A binder at this site must cover exposed aromatic and aliphatic side chains while accommodating the acidic residues scattered among them. Burying nonpolar surface is generally favorable, whereas taking water from a carboxylate is costly unless a polar partner replaces it. The target is a DUF3168 domain-containing protein from Burkholderiales, possibly represented by a single domain, and the binder is an antibody Fv. All structures and binding changes are computational predictions, and none is confirmed by measurement.

Target sequence: MSIEPEIYSLLNTLAGGHVYPDATPDDPVFPCIVYQQVGGEAYEYLERKLPDHEHSRIQISVWAQTRDEVGPIARAARKAIIENTNFSSVETYGAPVWLYEEALGLYGSRQDFGIWLKIS

Starting design: VH: EVQLVESGGGLVQPGGSLRLSCAASGFTISQYKMNWVRQAPGKGLEWVGEILDKDNDGTTHYAESVKGRFTISRDDSKNSLYLQMNSLKTEDTAVYYCARGPPVKSPNSTPDKDEDPWGQGTTVTVSS VL: DIVMTQTPLSLSVTPGQPASISCKSSQSLVGFFNYQLLNWVLQKPGQSPQRLIYERSKRASGVPDRFSGSGSGTDFTLKISRVEAEDVGVYYCMQSLKRWTFGQGTKLEIK

Folding the sequences together gives this model.
Amino acid sequence: MSIEPEIYSLLNTLAGGHVYPDATPDDPVFPCIVYQQVGGEAYEYLERKLPDHEHSRIQISVWAQTRDEVGPIARAARKAIIENTNFSSVETYGAPVWLYEEALGLYGSRQDFGIWLKIS
Amino acid sequence: EVQLVESGGGLVQPGGSLRLSCAASGFTISQYKMNWVRQAPGKGLEWVGEILDKDNDGTTHYAESVKGRFTISRDDSKNSLYLQMNSLKTEDTAVYYCARGPPVKSPNSTPDKDEDPWGQGTTVTVSS
Amino acid sequence: DIVMTQTPLSLSVTPGQPASISCKSSQSLVGFFNYQLLNWVLQKPGQSPQRLIYERSKRASGVPDRFSGSGSGTDFTLKISRVEAEDVGVYYCMQSLKRWTFGQGTKLEIK
């Protein structure tokens, strides 16, 4: 099982389905969610075996035209990720960080998760 | 139809005060950043200040030339923007416009990016 | 503040001929989501300003396709492929990345 398809499947009903890996398309529709891998632990065993788990650090960003739209989507995304039983464990890195992009009048929320996922 | 209509301009003496109004229709003004822009006779456009949307608590910013003398406010119940001008100077003589921004602002999924209106303007003359 | 510099400040054009106006910003206008937040505004004689171009190259509603915007970063251009009598007025570039600032204006006249 790969982390990015699992993240998409958890989130794709949120933000009107505007859920994108890494970057939005040109001229995105709001609200939207961007998810991306921003790190993770990698290791190899001495026996040249792959680990049976991967660790990924996933950043979830929610963007909308109002603050009132961002909060519920960010909470729903956080809930979906934490409660997903396909993840072996989920670390959170504090509360979501609120963002405001003044030039476009957009509100954002950013939060990171450390996720352990069993491969194969 | 999205429209902005300014009013309240007039003749005032230096040191006097005046309040301009900008009535919005076709959209909810509190959901947008709103701007005041002015144009002195025979001159170009000059930004005066802005008020951010309600989710930014109506935070305001001003051009240095008007800071401390002008106050921007919004009345959500009247869907209107105001510019309170105090300690007026002859240099404040201009046509004053209100303008909506930014263009992506909408309560719906696909905002009308083609409608970012300017009002028709209201004239303020500051002279003895 | 971001300084906007327009050239030329005055332009006299034979009807049917192209026109081009340059706008340079003192810093990059590439914003969030890679939007380029350069706008063009036209003020026709005796009228209020009206938006022509937003986000560098998008035409506002009702703007004919003979108007086009281009450029990137700090250097931007408004082109009119065939100037018509109704195009007379003053053209301003304006940045919306930060607190709005305008170019000096370019007066377009028909020869």
């Amino acid at each position: 099982m790969s982390i990015e398809p699992e993240i998409y499947s958890l989130l794709n009903t949120l933000a009107g389905g505007h859920v994108y890996p890494d970057a939005t398309p040109d001229d995105p529709v709001f609200p939207c969610i961007v998810y991306q891998q921003v790190g993770g632990e990698a290791y190899e065993y001495l026996e040249r075996k792959l680990p049976d788990h991967e660790h990924s650090r996933i950043q979830i960003s929610v963007w909308a035209q109002t603050r009132d739209e961002v909060g519920p989507i960010a909470r729903a995304a956080r809930k979906a990720i934490i409660e997903n039983t396909n993840f072996s464990s989920v670390e959170t890195y504090g509360a979501p960080v609120w963002l405001y992009e003044e030039a476009l009048g957009l509100y954002g929320s950013r939060q990171d998760f450390g996720i352990w996922l069993k491969i194969s | 139809e999205v429209q902005l209509v300014e009013s309240g301009g007039g003749l005032v003496q230096p040191g006097g005060s005046l309040r301009l109004s900008c009535a919005a229709s076709g959209f909810t003004i509190s959901q947008y950043k709103m701007n005041w822009v002015r144009q002195a006779p025979g001159k170009g456009l000059e930004w005066v200040g802005e008020i951010l949307d309600k989710d930014n608590d109506g935070t305001t910013h001003y051009a240095e030339s008007v800071k401390g003398r002008f106050t921007i406010s919004r009345d959500d119940s009247k869907n209107s923007l105001y510019l309170q001008m105090n300690s007026l100077k002859t240099e404040d003589t201009a046509v004053y416009y209100c303008a909506r921004g930014p263009p992506v602002k909408s309560p719906n999924s696909t905002p009308d990016k083609d409608e970012d209106p300017w009002g028709q303007g209201t004239t303020v003359t500051v002279s003895s | 503040d971001i300084v906007m510099t327009q050239t030329p400040l005055s332009l006299s054009v034979t009807p049917g001929q192209p026109a081009s106006i340059s706008c340079k910003s003192s810093q990059s206008l590439v914003g969030f989501f890679n939007y380029q937040l350069l706008n063009w505004v036209l003020q026709k004689p005796g009228q209020s300003p009206q938006r022509l171009i937003y986000e560098r190259s998008k035409r506002a509603s009702g703007v004919p396709d003979r108007f086009s915007g281009s450029g990137s970063g700090t250097d931007f251009t408004l082109k009119i492929s065939r100037v018509e009598a109704e195009d007379v007025g003053v053209y301003y570039c304006m940045q919306s990345l930060k607190r709005w600032t305008f170019g000096q204006g370019t007066k377009l006249e028909i020869k």

Numbering is sequential along each chain. Binder residues carry the prefix VH or VL, and all others belong to the target. At the start, CDR-L1 lies across target Phe30, Trp63, Leu104 and Leu106, while CDR-H2 meets Tyr100 and Tyr107. Each variant is made from and compared with the best design so far, called the working design.

## VH Asn56Ala

VH Asn56, in CDR-H2, rests against target Tyr100 and forms hydrogen bonds with it and with Tyr107. With the change to alanine, the complex is predicted to stay about as stable as before, and the starting design is retained. Alanine still touches Tyr100 and bonds to Tyr107 through its backbone. New contacts from VH Leu52 to Tyr100 and from VH His61 to Glu102 may help offset the missing amide.

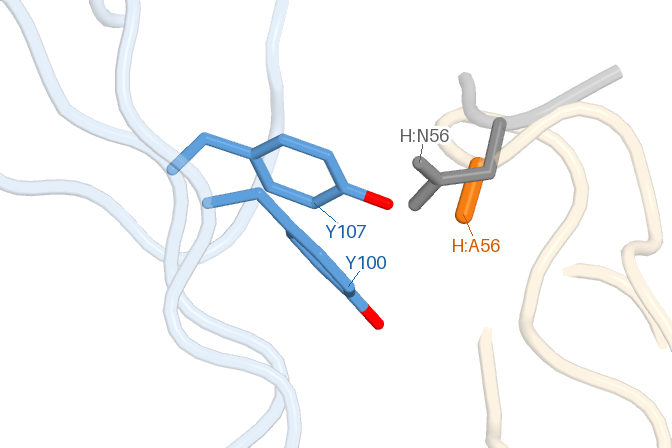
VH Asn56Ala is shown with the old side chain in gray, the new one in orange, and target Tyr100 and Tyr107 in blue. These views use one predicted model apiece and draw its polar contacts as dashes; some don't hold up in repeat predictions, and the text doesn't count them.

## VH Pro103Lys

VH Pro103, in CDR-H3, has no persistent contact with the target. The predicted binding call for lysine here is a gain, and the change is carried forward. Lysine donates a hydrogen bond to the Gln65 backbone, while neighboring VH Val104 gains contact with Phe30 and a backbone bond to Leu104. VH Lys33 also forms a salt bridge with Glu102, although VH Asn56 loses its bond to Tyr107. Removing the proline ring may let the loop settle more closely.

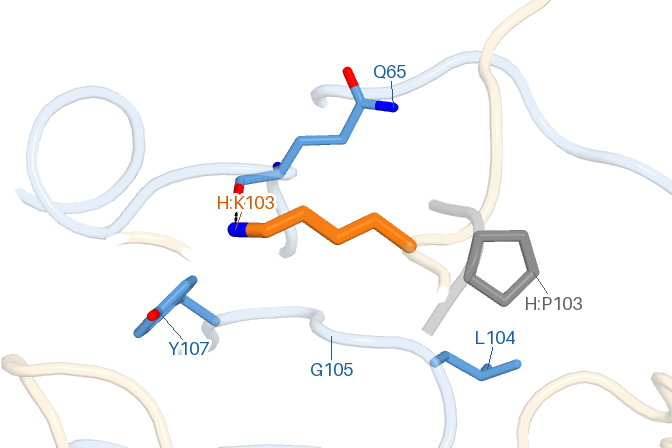
VH Pro103Lys is shown near target Gln65, Leu104, Gly105 and Tyr107, with the old binder laid onto the new pose.

## VH Leu52Asp

VH Leu52, in CDR-H2, lies against target Glu102. Once it becomes aspartate, the predicted interaction is severely undermined, and the change is discarded. The binder cannot be placed reliably, so its new contacts are unknown. A plausible cause is repulsion from a carboxylate added beside Glu102, which already has VH Glu50 nearby.

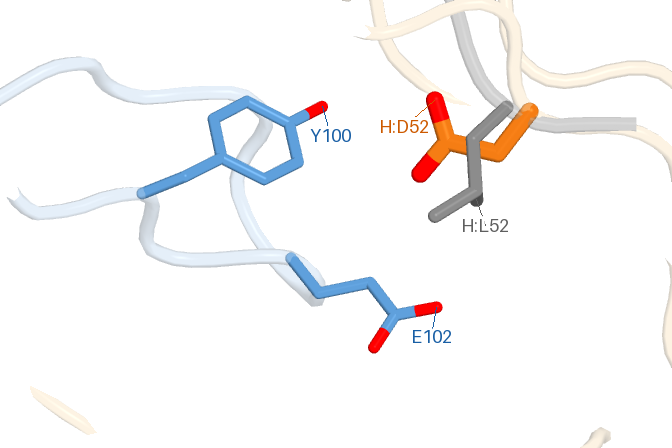
VH Leu52Asp is shown with target Tyr100 and Glu102.

## VL Phe32His

VL Phe32, in CDR-L1, contacts target Trp63, Glu101 and Leu104. In the histidine variant, the binder's predicted hold is weaker, so phenylalanine stays. Histidine keeps Trp63 and Glu101 and adds a backbone hydrogen bond to the latter, but loses Leu104. Despite some gains elsewhere, VH gives up its salt bridge to Glu102 and the contacts from VH Asp53 to Tyr107 and VH Asp55 to Arg67. The more polar ring may suit the Trp63 surface less well.

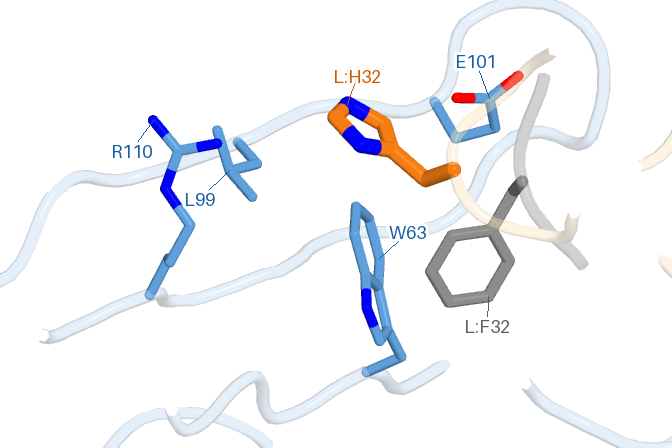
VL Phe32His is shown near target Trp63, Leu99, Glu101 and Arg110, with the old binder laid onto the new pose.

## VH Lys33Tyr/VL Phe33Val

VH Lys33, in CDR-H1, pairs with target Glu102, while VL Phe33, in CDR-L1, sits among Thr24, Phe30, Trp63 and Leu106. Owing to their replacement by tyrosine and valine, the complex is predicted to weaken greatly, and neither change is kept. No dependable pose emerges. Losing the charge pair or underfilling the nonpolar pocket could each be responsible.

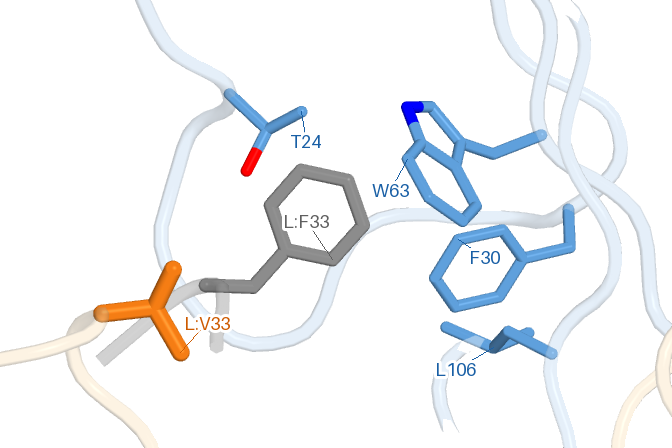
VL Phe33Val is shown among target Thr24, Phe30, Trp63 and Leu106, with the variant laid onto the earlier pose.

## VH Asn56Ile

In the working design, VH Asn56 simply leans on target Tyr100. The computed binding call for isoleucine is essentially no change, and asparagine remains. Isoleucine touches both Tyr100 and Tyr107. As with alanine, the result suggests that these rings accept a nonpolar neighbor without needing one.

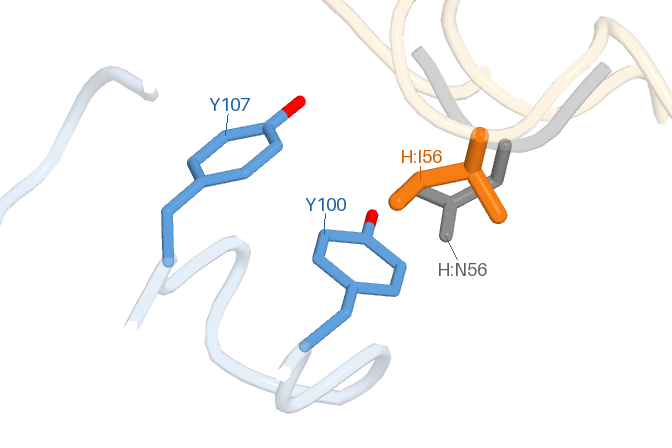
VH Asn56Ile is shown with target Tyr100 and Tyr107.

## VH Val104Leu/VL Tyr35Gln

VH Val104 fits against target Phe30, Leu104 and Leu106, and its backbone bonds to Gln65 and Leu104. VL Tyr35, in CDR-L1, covers Asp27, Pro28 and Leu104. Once the changes to leucine and glutamine are made, the modelled interaction is badly undermined, and both are dropped. The binding geometry becomes uncertain. Leucine may crowd a snug site and glutamine may cover less nonpolar surface, but their effects cannot be separated.

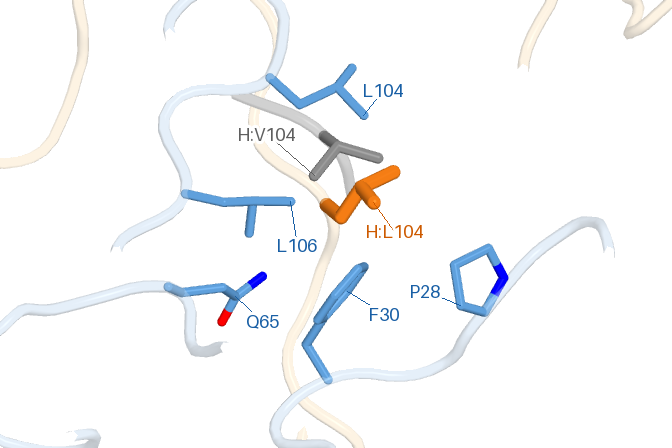
VH Val104Leu is shown with target Pro28, Phe30, Gln65, Leu104 and Leu106.

## VH Pro102Trp

VH Pro102, in CDR-H3, only grazes target Ala103, Leu104 and Gly105. In the tryptophan variant, the binder's predicted hold is about unchanged, and proline is retained. The indole makes the same marginal contacts, so its added bulk apparently finds no surface to bury.

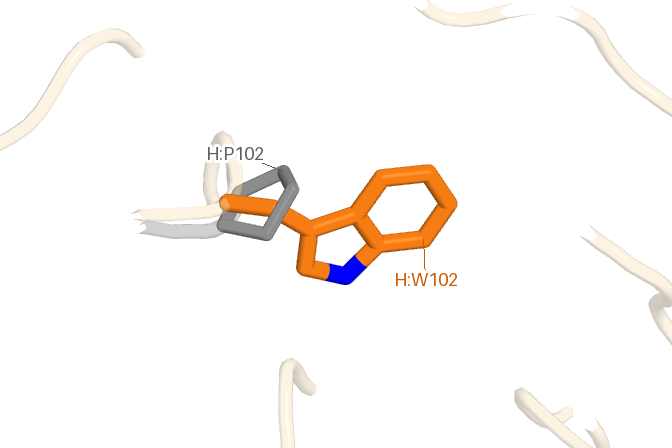
VH Pro102Trp is shown with no target residue close enough to be drawn.

## VL Phe32Met

VL Phe32 still lies against target Trp63, Glu101 and Leu104. Owing to the change to methionine, the complex is predicted to strengthen, and this variant becomes the working design. Methionine keeps Trp63 and Glu101, VL Phe33 reaches Pro28, and hydrogen bonds form from VH Asn56 to Tyr107 and VH Ser109 to Gln65. Histidine and methionine both give up Leu104, so that loss cannot explain their opposite outcomes. A flexible side chain that remains nonpolar may let its neighbors seat better.

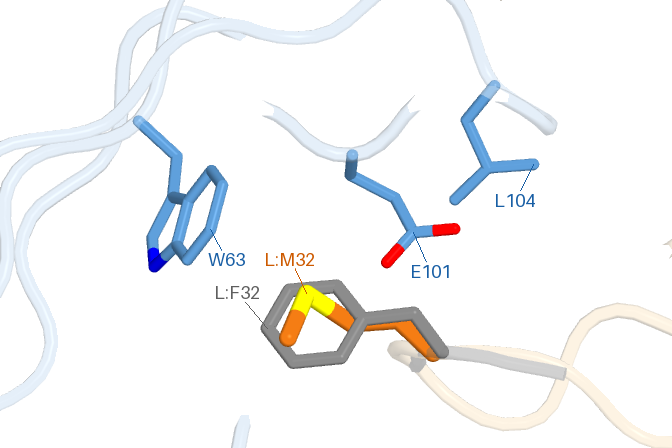
VL Phe32Met is shown with target Trp63, Glu101 and Leu104.

## VL Phe33Tyr

VL Phe33 is now surrounded by target Thr24, Pro28, Phe30, Trp63 and Leu106. The predicted binding call for tyrosine is a large loss, and the change is rejected. No trustworthy pose is available. Since only a hydroxyl is added, the pocket probably lacks either room or a hydrogen-bonding partner at the tip of the ring.

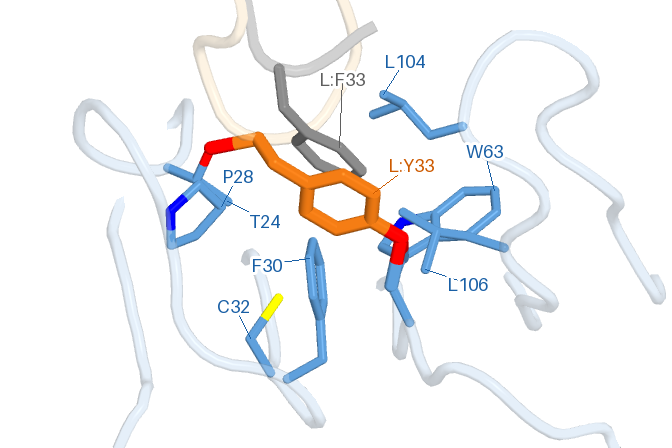
VL Phe33Tyr is shown among target residues including Thr24, Pro28, Phe30, Trp63 and Leu106.

## VL Tyr35Phe

VL Tyr35 forms a hydrogen bond with target Asp27 and lies over Asp27, Pro28 and Leu104. Once it becomes phenylalanine, the predicted interaction is preserved at about the level of the working design, which keeps tyrosine. The ring retains its neighbors and adds Phe30. The hydroxyl therefore seems dispensable, or its loss is balanced by the extra contact.

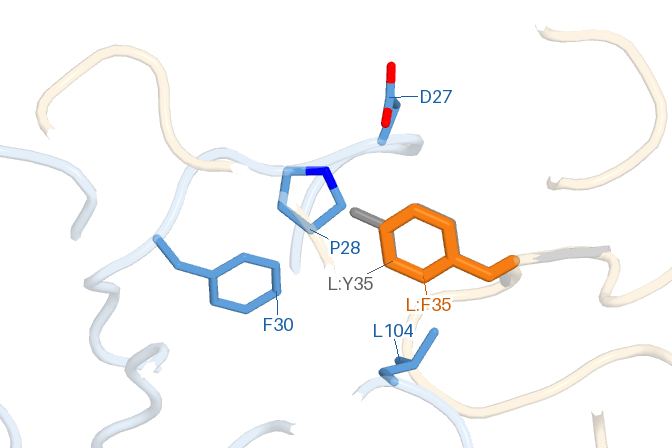
VL Tyr35Phe is shown with target Asp27, Pro28, Phe30 and Leu104.

## VL Phe33Met

VL Phe33 occupies the pocket lined by target Thr24, Pro28, Phe30, Trp63 and Leu106. In the methionine variant, the binder's computed hold is weaker, and the change is set aside. Methionine reaches all of these except Pro28. VH Lys103 also loses its bond to Gln65, and VL Tyr35 no longer rests against Asp27. A flexible nonpolar chain appears to fit, but less well than a flat ring.

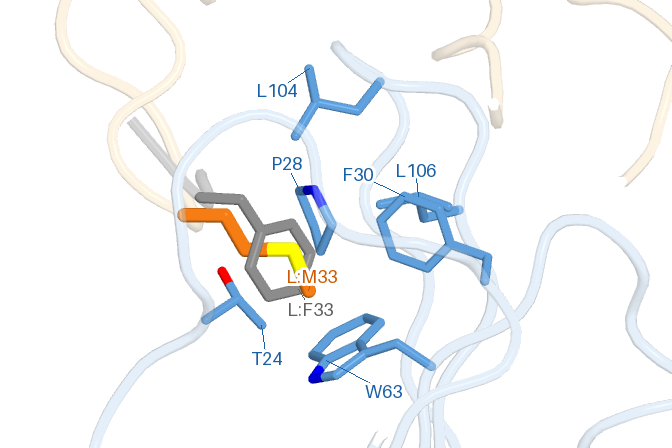
VL Phe33Met is shown with target Thr24, Pro28, Phe30, Trp63, Leu104 and Leu106.

## VL Phe33Trp/VL Leu37His

VL Phe33 fills the same pocket, and VL Leu37, also in CDR-L1, touches target Leu104. Owing to the changes to tryptophan and histidine, the complex is expected to weaken sharply, and neither is adopted. The binder has no well-defined placement. An oversized indole, a polar ring beside Leu104, or both could account for this.

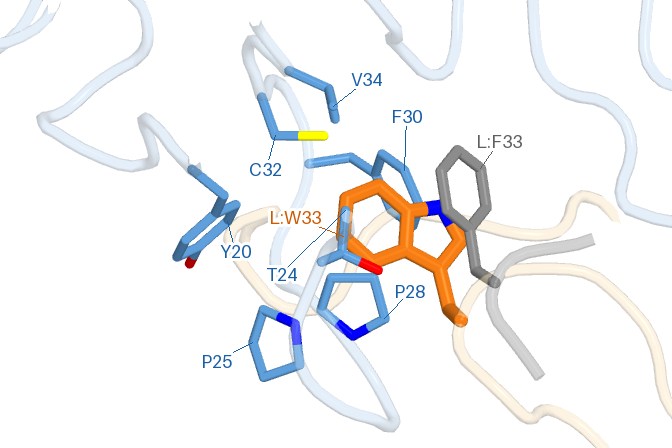
VL Phe33Trp is shown near target Tyr20, Thr24, Pro28 and Phe30, with the variant laid onto the earlier pose.

## VH Leu52Met/VL Phe33Arg

VH Leu52 contacts target Glu102, while VL Phe33 lies in the pocket around Phe30 and Trp63. The predicted binding call for methionine and arginine together is a heavy loss, and the working design stands. No reliable arrangement is found. Burying arginine's charge in a nonpolar pocket is probably costly, although a contribution from VH Leu52Met cannot be excluded.

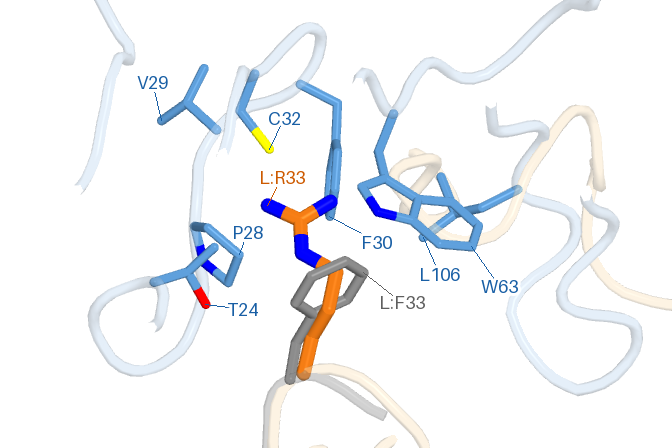
VL Phe33Arg is shown near target Thr24, Phe30, Trp63 and Leu106, with the variant laid onto the earlier pose.

## VH Lys113Asp/VL Tyr35Phe

VH Lys113, in CDR-H3, makes no lasting target contact, whereas VL Tyr35 bonds to Asp27 and also touches Pro28 and Leu104. Once they become aspartate and phenylalanine, the modelled interaction is roughly preserved, and the pair is not carried forward. Phenylalanine again adds Phe30, and aspartate remains unengaged. Because VL Tyr35Phe alone is also neutral, the charge reversal appears to matter little.

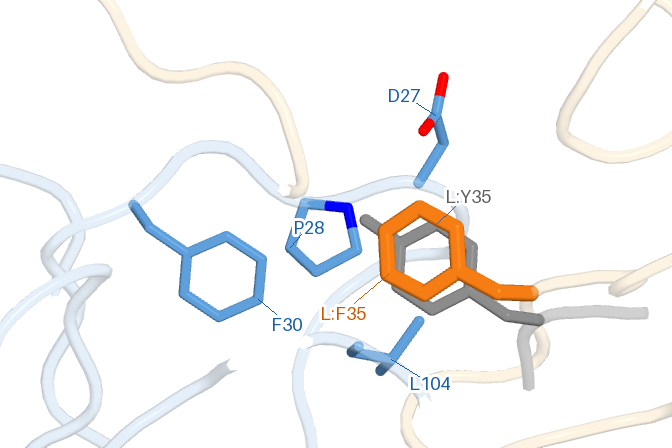
The VL Tyr35Phe change is shown with target Asp27, Pro28, Phe30 and Leu104.

## VL Ser96Asn

VL Ser96, in CDR-L3, just brushes target Ala103. In the asparagine variant, the binder's predicted hold is essentially unchanged, and serine stays. Asparagine is equally peripheral, which probably explains the tolerance. Hydrogen bonds from VH Lys103 and VH Ser106 to the backbones of Gln65 and Phe30 disappear without evident cost.

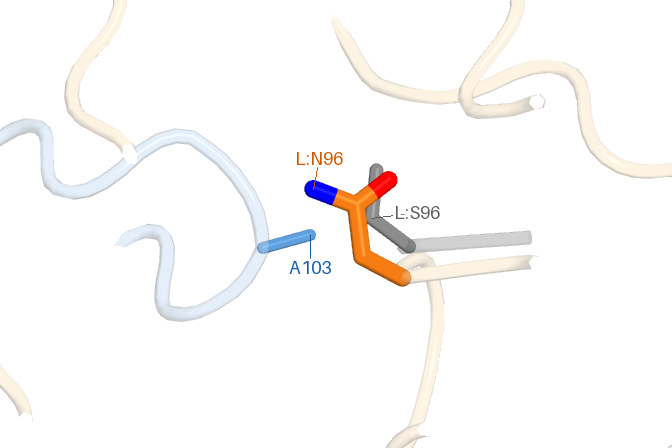
VL Ser96Asn is shown with target Ala103.

## VH Asn56Ala/VH Pro107Glu

VH Asn56 touches target Tyr100 and bonds to Tyr107, while VH Pro107, in CDR-H3, rests on Val29. Owing to the changes to alanine and glutamate, the complex is predicted to strengthen, and both are kept. Alanine contacts both tyrosines and bonds to Tyr107 through its backbone. Glutamate lies against His18 and forms a main-chain hydrogen bond with the Phe30 backbone. The VH Lys33 salt bridge is lost, as are the bonds from VH Ser106 to Phe30 and VH Ser109 to Gln65. Replacing proline supplies a backbone NH, which may help. VH Asn56Ala alone is neutral in the starting design, but neither change is isolated in this background, so the credit belongs to the pair.

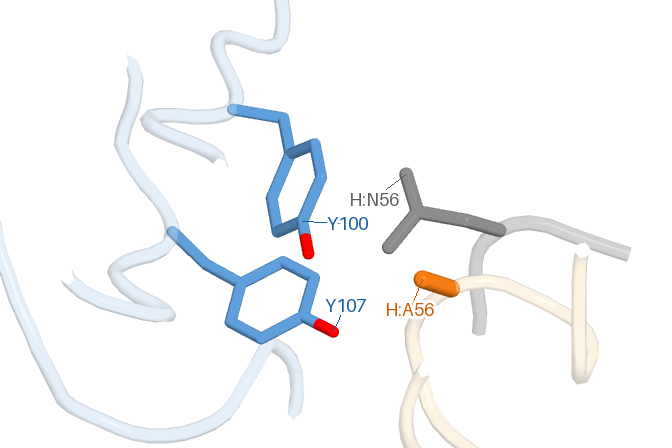
The VH Asn56Ala change is shown with target Tyr100 and Tyr107.

## What the predictions favor

The best design overall carries VH Asn56Ala/Pro103Lys/Pro107Glu and VL Phe32Met. It is predicted to bind far better than the starting design, with moderate confidence in the modelled interface.

Final design: VH: EVQLVESGGGLVQPGGSLRLSCAASGFTISQYKMNWVRQAPGKGLEWVGEILDKDADGTTHYAESVKGRFTISRDDSKNSLYLQMNSLKTEDTAVYYCARGPKVKSENSTPDKDEDPWGQGTTVTVSS VL: DIVMTQTPLSLSVTPGQPASISCKSSQSLVGMFNYQLLNWVLQKPGQSPQRLIYERSKRASGVPDRFSGSGSGTDFTLKISRVEAEDVGVYYCMQSLKRWTFGQGTKLEIK

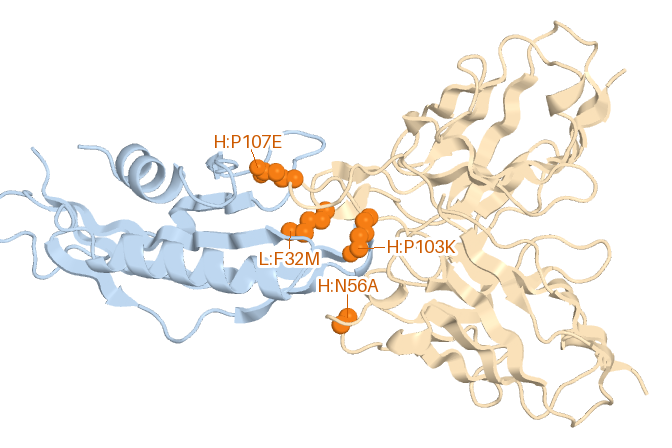
The whole final complex is shown with the target in pale blue, the binder in pale orange, and side chains that differ from the start as orange spheres.

The predictions favor a closely fitted nonpolar core over target Phe30, Trp63, Leu104 and Leu106. The clearest preference is for phenylalanine at VL 33, where methionine fares worse and tyrosine far worse. VL 32 favors flexible, nonpolar methionine over phenylalanine or histidine, and VL 35 accepts either tyrosine or phenylalanine. VH Val104 and VL Leu37 complete this core and are prudent to keep, although they are changed only in pairs.

Around the core, the predictions favor a CDR-H3 able to bond with the target backbone, with lysine at VH 103 and, alongside alanine at VH 56, glutamate at VH 107 in place of prolines. In the final model, VH Asp53 and VH Asp55 engage Tyr107 and Arg67, while VH Lys105 and VL Lys58 pair with Asp27. Changes at the peripheral positions VH 102, VH 113 and VL 96 offer little. The features to avoid are a carboxylate at VH 52 beside Glu102, a polar ring at VL 32, and any departure in size or polarity from the phenyl ring at VL 33.